Side-chain requirements for an antibody Fv against a MarR family regulator

This site on a MarR family transcriptional regulator asks a binder to handle two kinds of chemistry at once. Its helices present nonpolar side chains next to an acidic one, while the adjoining loops and strands mix aromatic rings, charges and exposed backbone. An antibody must cover the greasy parts without stranding polar groups away from water. All structures and binding outcomes here are computed predictions, not measurements.

Target sequence: MKYASETINLMAAFPGREFKMIELVRNATGARELTVRERSAARQGVLRVVKTLEEMGQVCCRPSRPGVRNAVTYFWGKCDMQ

Starting Fv: VH: EVQLVQSGAEVKKPGASVKVSCKASGYTFTKKAMHWVRQAPGQGLEWIGGILPRLDFTFYRRKFQGRVTMTADTSTSTVYMELSSLRSEDTAVYYCARRDRDHWEFDYWGQGTLVTVSS VL: DVQVTQSPSSLSASVGDRVTITCRSSESPLYIYGKDPLSWYLHKPGKAPQLLIYEASTRASGVPDRFSGSGSGTDFTLTISSLQPEDFATYYCQQHYNNTVTFGQGTKVEIK

Predicted starting complex, target first:
């Protein structure tokens, strides 16, 4: 799966650290300047990896909450980590 | 019904390799991690490592890195553990164990595979 | 590396006795996981290990009420309130930490 190694190697090195999708995408693409289309495609690929990891219980998603500025984050670990 | 069925007992000489299989049934194979645990005679349980089958991502206890390889075949719902450069200390019963998605405990175990290493 | 130590290594008991086994870990993963990723297993010769307790205190499905788990952080206890003939076995605690799994050395419960 494209970006699986890059994403796993980053997240597993920092268990419990919350990542935003933009951080994961920058890591996966080497922080290279990308067009809007290239960035959107990379985002979908990384999201596919993260959602697979979540389905397996390896990654947890912290969804947006009412009144919270920043949106969804992801971390390596079990859900219910606070 | 969840079942984990392992390959049969093996006898090996020092320096050889062994490959143990674990066939899973009764659940969606790719949705759960599979781990390997062994018990040497007179000893406790020892964790070896695990695999995320869909991602083909492995993580090994440091002691076994360089000697262990875990693979998964999603078409047959089977995981394999290969241990190389066998020593007499590797004589043990080897178990596969499924990791629960939500709580990470080992909820189902294979019947065990005896591997005997003797000269 | 997380180290996990059980106490005692063995004990002798009679049917009906209350049995207490302790498990101590060198590190608490609580800041990473939010709940104690500590499990207890029963193991008899010639059989696969059987899950008893997960998340320190939650009984697995089909496990009798006489088994209970308690504790948090680095100190945990398995209690068998009234030992039955089928409970003579070796008991292991297990902790997860950053995908690493560590078992205690085991506690053998034998007939007195």
């Amino acid at each position: 799966m494209k970006y699986a190694s890059e994403t796993i190697n980053l997240m597993a090195a920092f268990p419990g650290r919350e990542f935003k999708m933009i951080e994961l995408v920058r890591n996966a693409t080497g922080a290279r300047e990308l067009t809007v289309r290239e960035r959107s495609a990379a985002r979908q690929g990384v999201l596919r990896v993260v959602k697979t990891l979540e389905e397996m219980g390896q990654v947890c998603c912290r969804p947006s909450r009412p009144g919270v500025r920043n949106a969804v984050t992801y971390f390596w670990g079990k859900c219910d980590m606070q | 019904e969840v079942q984990l069925v392992q390959s049969g007992a093996e006898v090996k000489k020092p320096g050889a390799s062994v490959k143990v299989s674990c066939k899973a049934s009764g659940y969606t194979f790719t949705k759960k991690a599979m781990h390997w645990v062994r018990q040497a005679p007179g000893q406790g349980l020892e964790w070896i490592g695990g695999i995320l089958p869909r991602l083909d991502f492995t993580f090994y206890r440091r002691k076994f890195q360089g000697r262990v390889t875990m693979t998964a075949d999603t078409s047959t719902s089977t995981v394999y553990m290969e241990l190389s450069s066998l020593r007499s200390e590797d004589t043990a019963v080897y178990y596969c164990a499924r990791r629960d998605r939500d709580h990470w405990e080992f909820d189902y175990w294979g019947q065990g595979t005896l591997v005997t290493v003797s000269s | 590396d997380v180290q996990v130590t059980q106490s005692p290594s063995s004990l002798s008991a009679s049917v009906g006795d209350r049995v207490t086994i302790t498990c101590r870990s060198s590190e608490s993963p609580l800041y990473i996981y939010g709940k104690d990723p500590l499990s207890w297993y029963l193991h008899k010769p010639g059989k696969a290990p059987q899950l008893l307790i997960y998340e320190a205190s939650t009984r697995a499905s089909g496990v009798p009420d006489r088994f209970s788990g308690s504790g948090s952080g680095t100190d945990f206890t398995l209690t068998i309130s009234s030992l039955q003939p089928e409970d003579f076995a070796t008991y292991y605690c297990q902790q997860h930490y950053n995908n690493t799994v560590t078992f205690g050395q085991g506690t053998k419960v034998e007939i007195k």

Numbering is sequential along each chain and follows no antibody scheme. Binder residues are marked VH or VL. Each mutant is made from the running best, initially the starting Fv, and compared with it.

The first mutant combines VH p.Pro53Leu and p.Leu55Lys in CDR-H2, and the predicted effect is strongly negative. VH Leu55 originally rests against target Thr52 and Leu53, while VH Pro53 only grazes target Met56. The mutant cannot be placed reliably on the target. A charge on a largely nonpolar patch could be responsible, as could losing the proline's restraint on the loop.

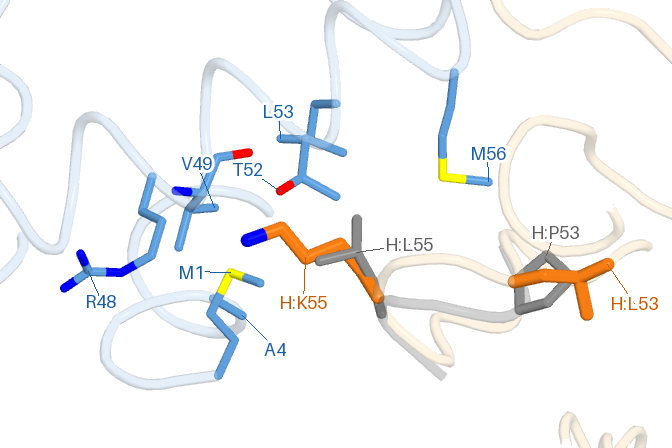
VH p.Pro53Leu and p.Leu55Lys are overlaid on the earlier pose near target Thr52, Leu53 and Met56, with old side chains gray, new ones orange and target residues blue. Throughout, dashed lines are the polar contacts of just the one model drawn; the text goes by what most predictions agree on, which may be fewer bonds.

With VH p.Trp104Asp and VL p.Tyr33Phe, the Fv is far less likely to bind, by the model. VH Trp104 in CDR-H3 hydrogen-bonds to the backbone of target Gly57 and lies against target Gln58, Gly77 and Lys78, the last also touched by VL Tyr33. No dependable complex emerges. Exchanging a broad indole for a small carboxylate is more drastic than removing a hydroxyl, but the effects are not separated.

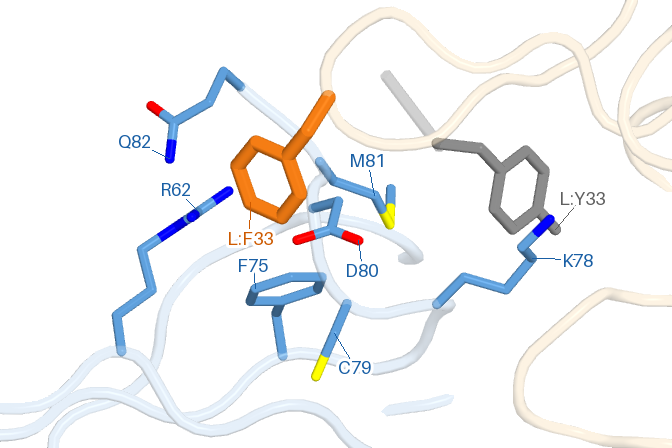
VL p.Tyr33Phe is overlaid on the earlier pose near target Phe75, Lys78 and Met81.

VH p.Arg54Tyr is expected to hurt. The CDR-H2 arginine contacts target Thr52 and forms a salt bridge with target Glu55. Tyrosine puts a rigid, neutral ring there, which may fit poorly, although the mutant's position is too uncertain to show this.

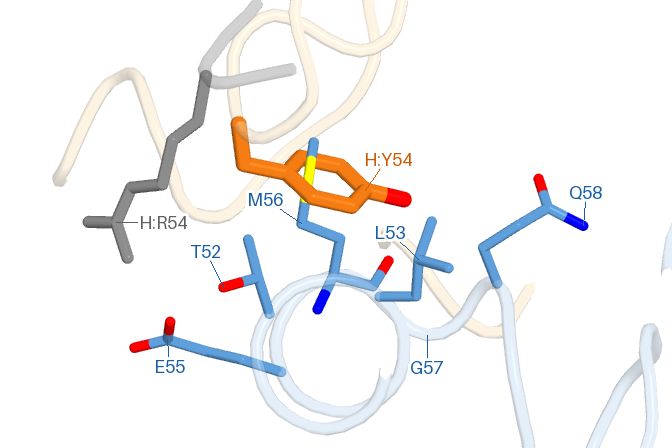
VH p.Arg54Tyr is overlaid on the earlier pose beside target Thr52, Glu55 and Met56.

The pairing of VH p.Lys31Glu and p.Pro53Trp is heavily disfavored by the calculation. VH Lys31 in CDR-H1 starts with a salt bridge to target Glu55, and VH Pro53 sits at the edge of target Met56. The model finds no convincing arrangement afterward. Repulsion between glutamates and crowding by tryptophan are both plausible causes.

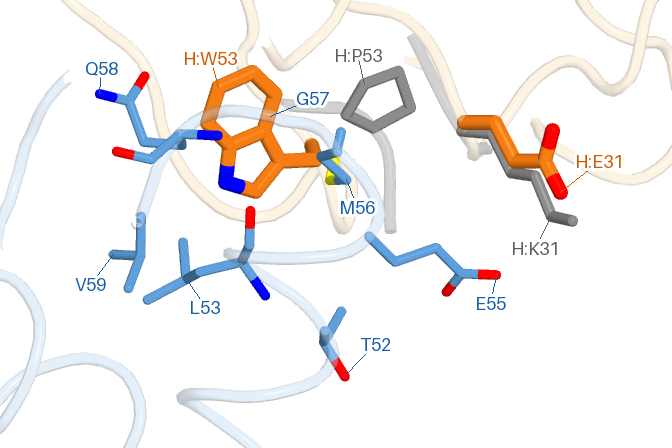
VH p.Lys31Glu and p.Pro53Trp are overlaid on the earlier pose near target Glu55 and Met56.

For VH p.Arg54Ile, the predicted effect is strongly negative. The arginine that reaches target Thr52 and Glu55 is gone, and the new contacts cannot be assigned. Isoleucine branches close to the backbone, so its bulk may be particularly awkward in this loop.

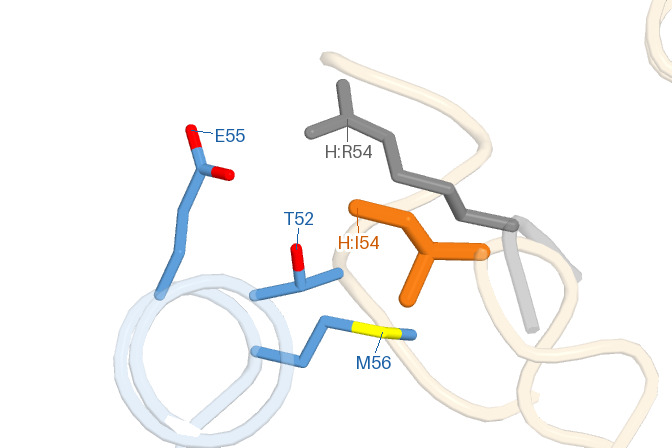
VH p.Arg54Ile is overlaid on the earlier pose beside target Thr52, Glu55 and Met56.

Together, VH p.Phe57Pro and VL p.Glu55Asp are expected to hurt badly. In the running best, VH Phe57 leans on target Ile8 and VL Glu55 forms a salt bridge with target Lys78. The mutant has no trustworthy bound geometry. Proline removes the aromatic surface and constrains the backbone, while aspartate keeps the charge with less reach, and either could matter.

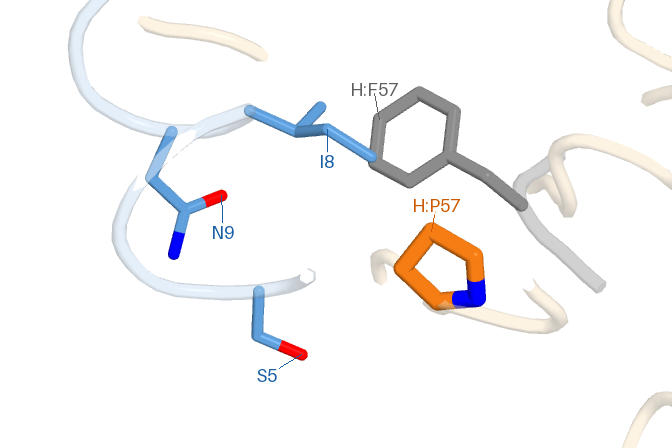
VH p.Phe57Pro is shown with target Ser5, Ile8 and Asn9.

VH p.Arg101Tyr leaves the Fv much less likely to bind, by the model. This CDR-H3 arginine donates hydrogen bonds to the backbone of target Glu54 and Glu55 and lies along target Glu55 and Met56. Where the tyrosine mutant would sit is unresolved. A phenol probably cannot replace a flexible guanidinium group that reaches neighboring carbonyls.

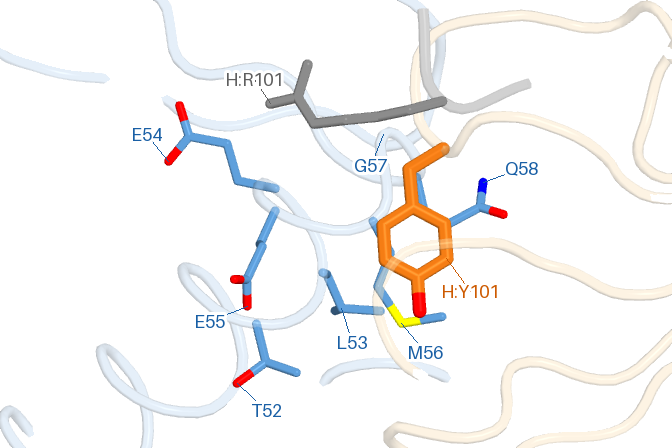
VH p.Arg101Tyr is overlaid on the earlier pose near target Glu54, Glu55 and Met56.

VH p.Arg54Ala is strongly favored by the calculation and becomes the running best. Alanine gives up the salt bridge to target Glu55 and only brushes target Thr52 and Met56, so direct contacts do not explain the gain. Since tyrosine and isoleucine both fare worse than arginine, removing the charge is not sufficient. The likelier reading is that a small side chain lets CDR-H2 settle against the helix.

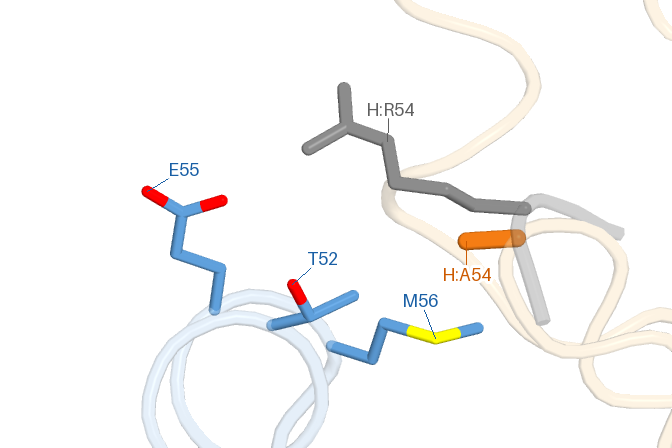
VH p.Arg54Ala is shown with target Thr52, Glu55 and Met56.

Adding VH p.Lys32Tyr and VL p.Tyr33Ser has a positive predicted effect, and both are carried forward. VH residue 32 stays marginal to target Met56. VL residue 33 trades ring contacts with target Lys78 and Met81 for a hydrogen bond from its backbone to target Asp80. Elsewhere, VH Arg101 loses its bond to target Glu54 and its packing against target Glu55, and VL Ile32 leaves target Pro15. The interface seems to shift, and neither change can be credited alone.

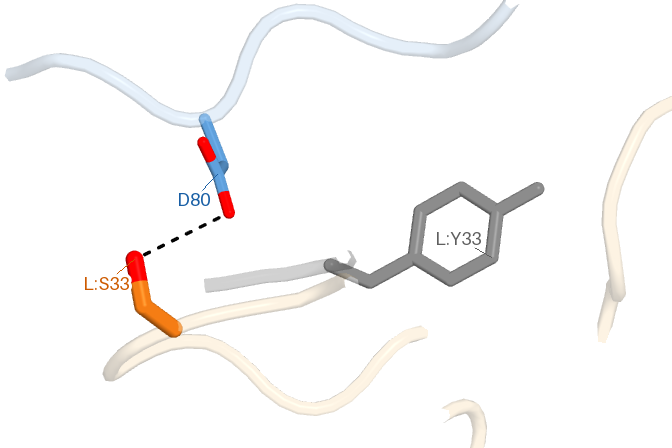
VL p.Tyr33Ser is shown beside target Asp80, with the old binder overlaid on the new pose.

VL p.Asn98Gly in CDR-L3 is predicted to be neutral, so the running best stands. Side-chain contact with target Pro15 gives way to a hydrogen bond between the glycine backbone and target Trp76. Among other shifts, VL Glu55 gains a salt bridge to target Lys78 and VL Asn99 loses its hydrogen bond to target Gln58. Gains and losses appear to cancel.

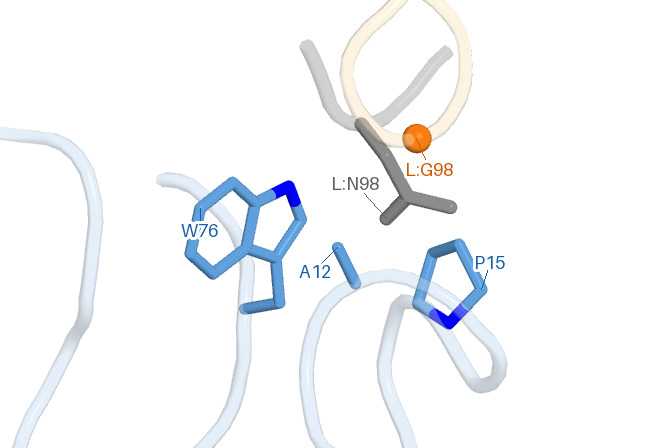
VL p.Asn98Gly is shown near target Ala12, Pro15 and Trp76, with the old binder overlaid on the new pose.

The calculation strongly disfavors VH p.Leu52Asn with p.Pro53Gly. VH Leu52 covers target Met56 and Gln58, with VH Pro53 at the fringe of that methionine, and the mutant yields no credible placement. An amide suits methionine less well than leucine does, and glycine may loosen the loop, but their shares are unknown.

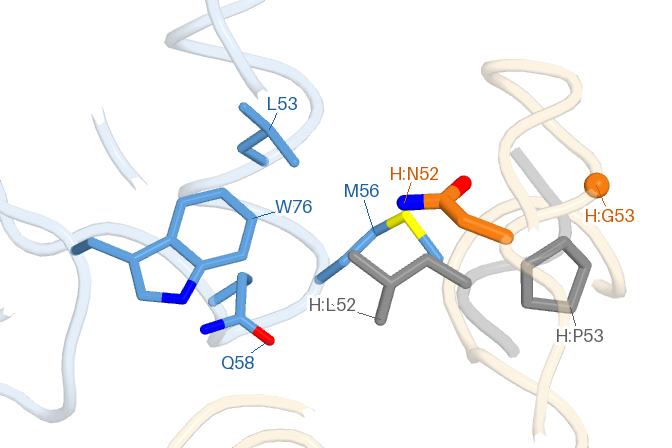
VH p.Leu52Asn and p.Pro53Gly are shown with target Leu53, Met56, Gln58 and Trp76.

VL p.Asn98Gly combined with p.Asn99Leu is expected to help, and this mutant becomes the running best. VL Gly98 again bonds through its backbone to target Trp76. VL residue 99 exchanges a hydrogen bond to target Gln58 for nonpolar contact with target Ile8, Ala12 and Trp76. VH Phe57 leaves that tryptophan, while VH Leu55 moves off target Ile8 onto Ala4 and Val49 and gains a main-chain hydrogen bond with target Met1. Because the glycine alone is neutral, the benefit probably comes from leucine filling a hydrophobic patch, perhaps with the glycine's assistance.

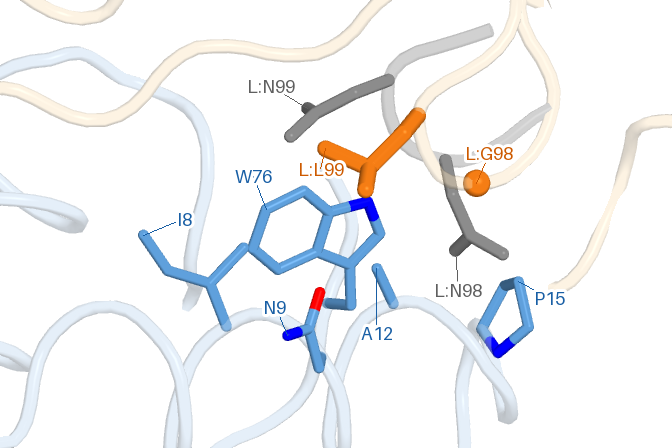
VL p.Asn98Gly and p.Asn99Leu are shown near target Ile8, Ala12 and Trp76, with the old binder overlaid on the new pose.

A mutant carrying VH p.Leu55Gly and p.Arg99Ser is far less likely to bind, by the model. VH Leu55 now spans target Met1, Ala4, Val49, Thr52 and Leu53, and VH Arg99 hydrogen-bonds to target Gln58. No clear binding mode remains. Glycine presumably leaves the patch uncovered and serine may fall short of the glutamine, though neither is tested alone.

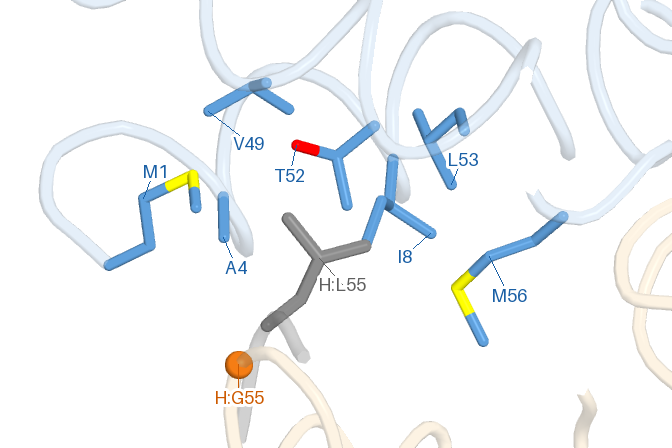
VH p.Leu55Gly is overlaid on the earlier pose near target Met1, Ala4, Val49, Thr52 and Leu53.

The predicted effect of VH p.Leu52Asn with VL p.Tyr97Ile is strongly negative. VH Asn52 still meets target Met56, but offers a polar group where leucine offers hydrocarbon. VL Tyr97 rests on target Pro15, whereas isoleucine makes no lasting contact. Aromatic rings pair well with proline, so both changes could contribute.

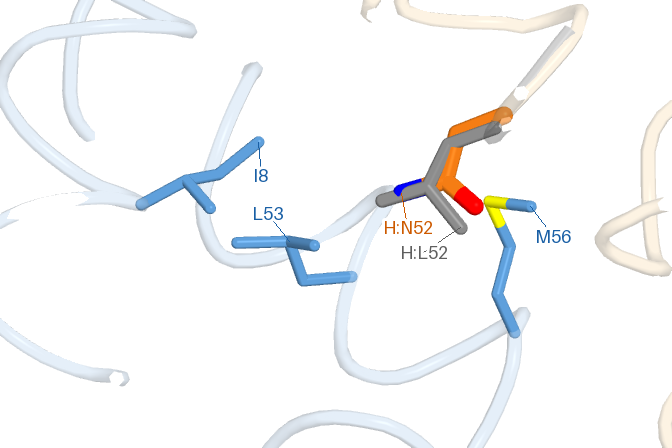
VH p.Leu52Asn is shown with target Ile8, Leu53 and Met56.

VL p.Pro37Val in CDR-L1 makes essentially no predicted difference and is not kept. Valine turns a glancing contact with target Lys78 into a fuller one, and VL Ser33 gains a hydrogen bond to target Asp80. These added contacts bring no evident advantage.

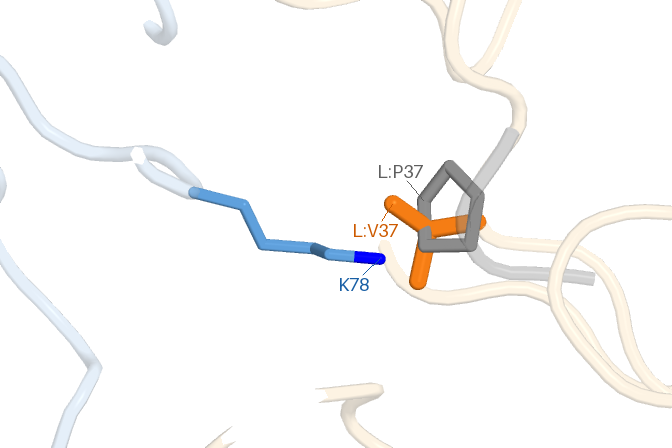
VL p.Pro37Val is shown with target Lys78.

VH p.Lys31Arg with VL p.Pro37Val is expected neither to help nor to hurt, leaving the running best in place. At VH position 31, either basic residue only skims target Glu55 and Met56. Here VL Val37, like the proline, hardly reaches target Lys78. Both positions seem peripheral enough to accept these modest changes.

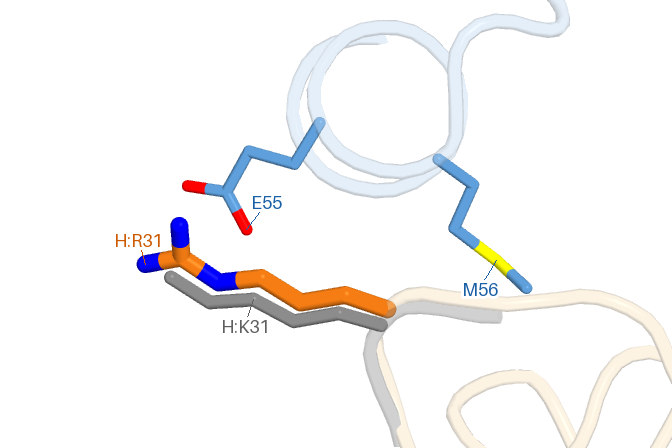
VH p.Lys31Arg is shown with target Glu55 and Met56.

VH p.Thr30Phe plus p.Phe57Met is heavily disfavored by the calculation. VH residue 30 remains on the margin of target Met56, and VH Met57 touches target Ser5 and Ile8 as phenylalanine does. The contacts leave the result unexplained. Flexible methionine may fit less well than a ring, or the added bulk may disturb CDR-H1.

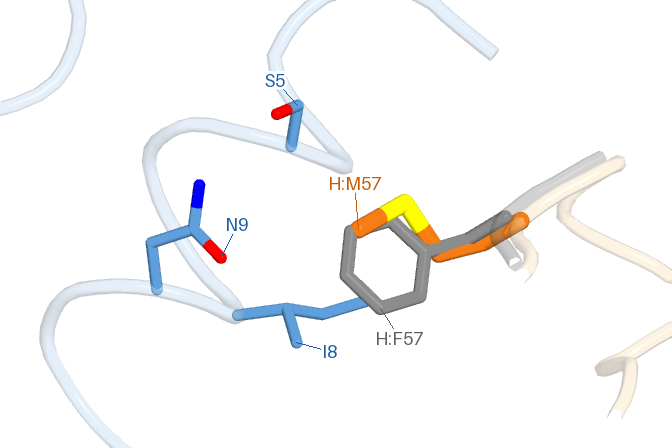
VH p.Phe57Met is shown with target Ser5, Ile8 and Asn9.

With VH p.Phe57Ala and p.Trp104Tyr, the predicted effect is negative. VH Ala57 loses target Ser5 and scarcely reaches target Ile8. VH Tyr104 keeps contact with target Lys78 and hydrogen-bonds to its backbone, but lacks the tryptophan's bond to target Gly57 and its coverage of target Gln58 and Gly77. Reduced coverage at either position could account for the decline.

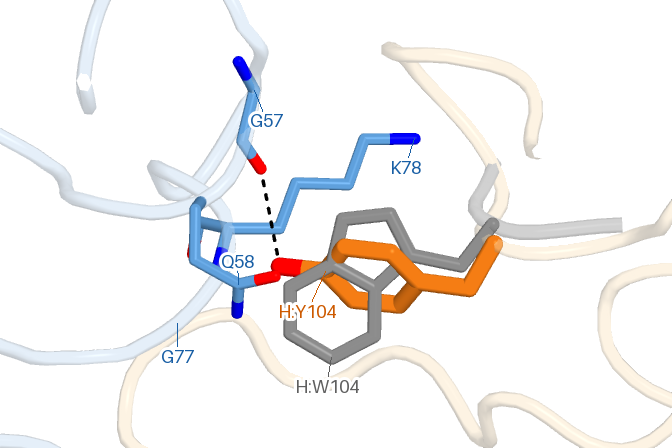
VH p.Trp104Tyr is shown with target Gly57, Gln58, Gly77 and Lys78.

The best design overall carries VH p.Lys32Tyr and p.Arg54Ala with VL p.Tyr33Ser, p.Asn98Gly and p.Asn99Leu. By the model, it is far more likely to bind than the starting Fv, and its interface is predicted with confidence.

Final Fv: VH: EVQLVQSGAEVKKPGASVKVSCKASGYTFTKYAMHWVRQAPGQGLEWIGGILPALDFTFYRRKFQGRVTMTADTSTSTVYMELSSLRSEDTAVYYCARRDRDHWEFDYWGQGTLVTVSS VL: DVQVTQSPSSLSASVGDRVTITCRSSESPLYISGKDPLSWYLHKPGKAPQLLIYEASTRASGVPDRFSGSGSGTDFTLTISSLQPEDFATYYCQQHYGLTVTFGQGTKVEIK

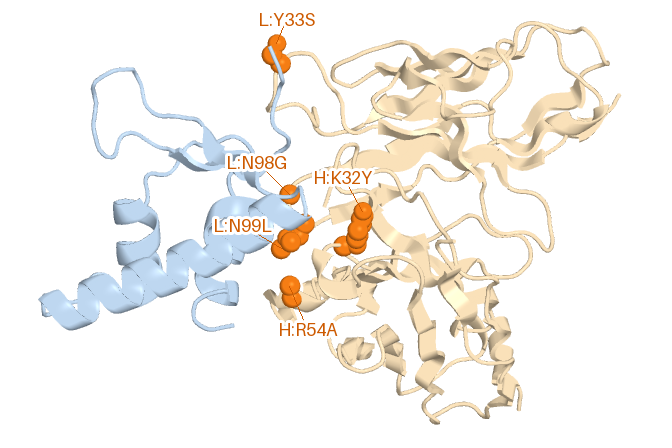
The final complex is shown with the target pale blue, the binder pale orange and side chains that differ from the start as orange spheres.

On the target's helices, the predictions favor nonpolar coverage: VH Leu52 on target Met56, VH Leu55 among target Ala4, Val49, Thr52 and Leu53, and VH Phe57 against target Ser5 and Ile8. VL Leu99 extends this surface over target Ile8, Ala12 and Trp76, with glycine beside it at VL position 98. VH position 54 does best with a small side chain, even at the cost of a salt bridge.

Around the target's loops and strands, they favor hydrogen-bond donors and broad rings. VH Arg101 reaches the backbone of target Glu55 at the helix end, VH Arg99 meets target Gln58, and VH Trp104 bonds to target Gly57 while covering target Gly77 and Lys78. That lysine also pairs with VL Glu55 and the backbone of VH His103. VL Tyr31 and Tyr97 cover target Pro15, and VL Ile32 lies against target Phe75.

The clearest things to avoid are tyrosine or isoleucine at VH position 54 and tyrosine in place of VH Arg101. With less certainty, because the evidence comes from paired changes, the predictions also argue against polar or very small replacements for the CDR-H2 leucines, and against replacing VH Pro53, VH Phe57, VH Trp104 or VL Tyr97.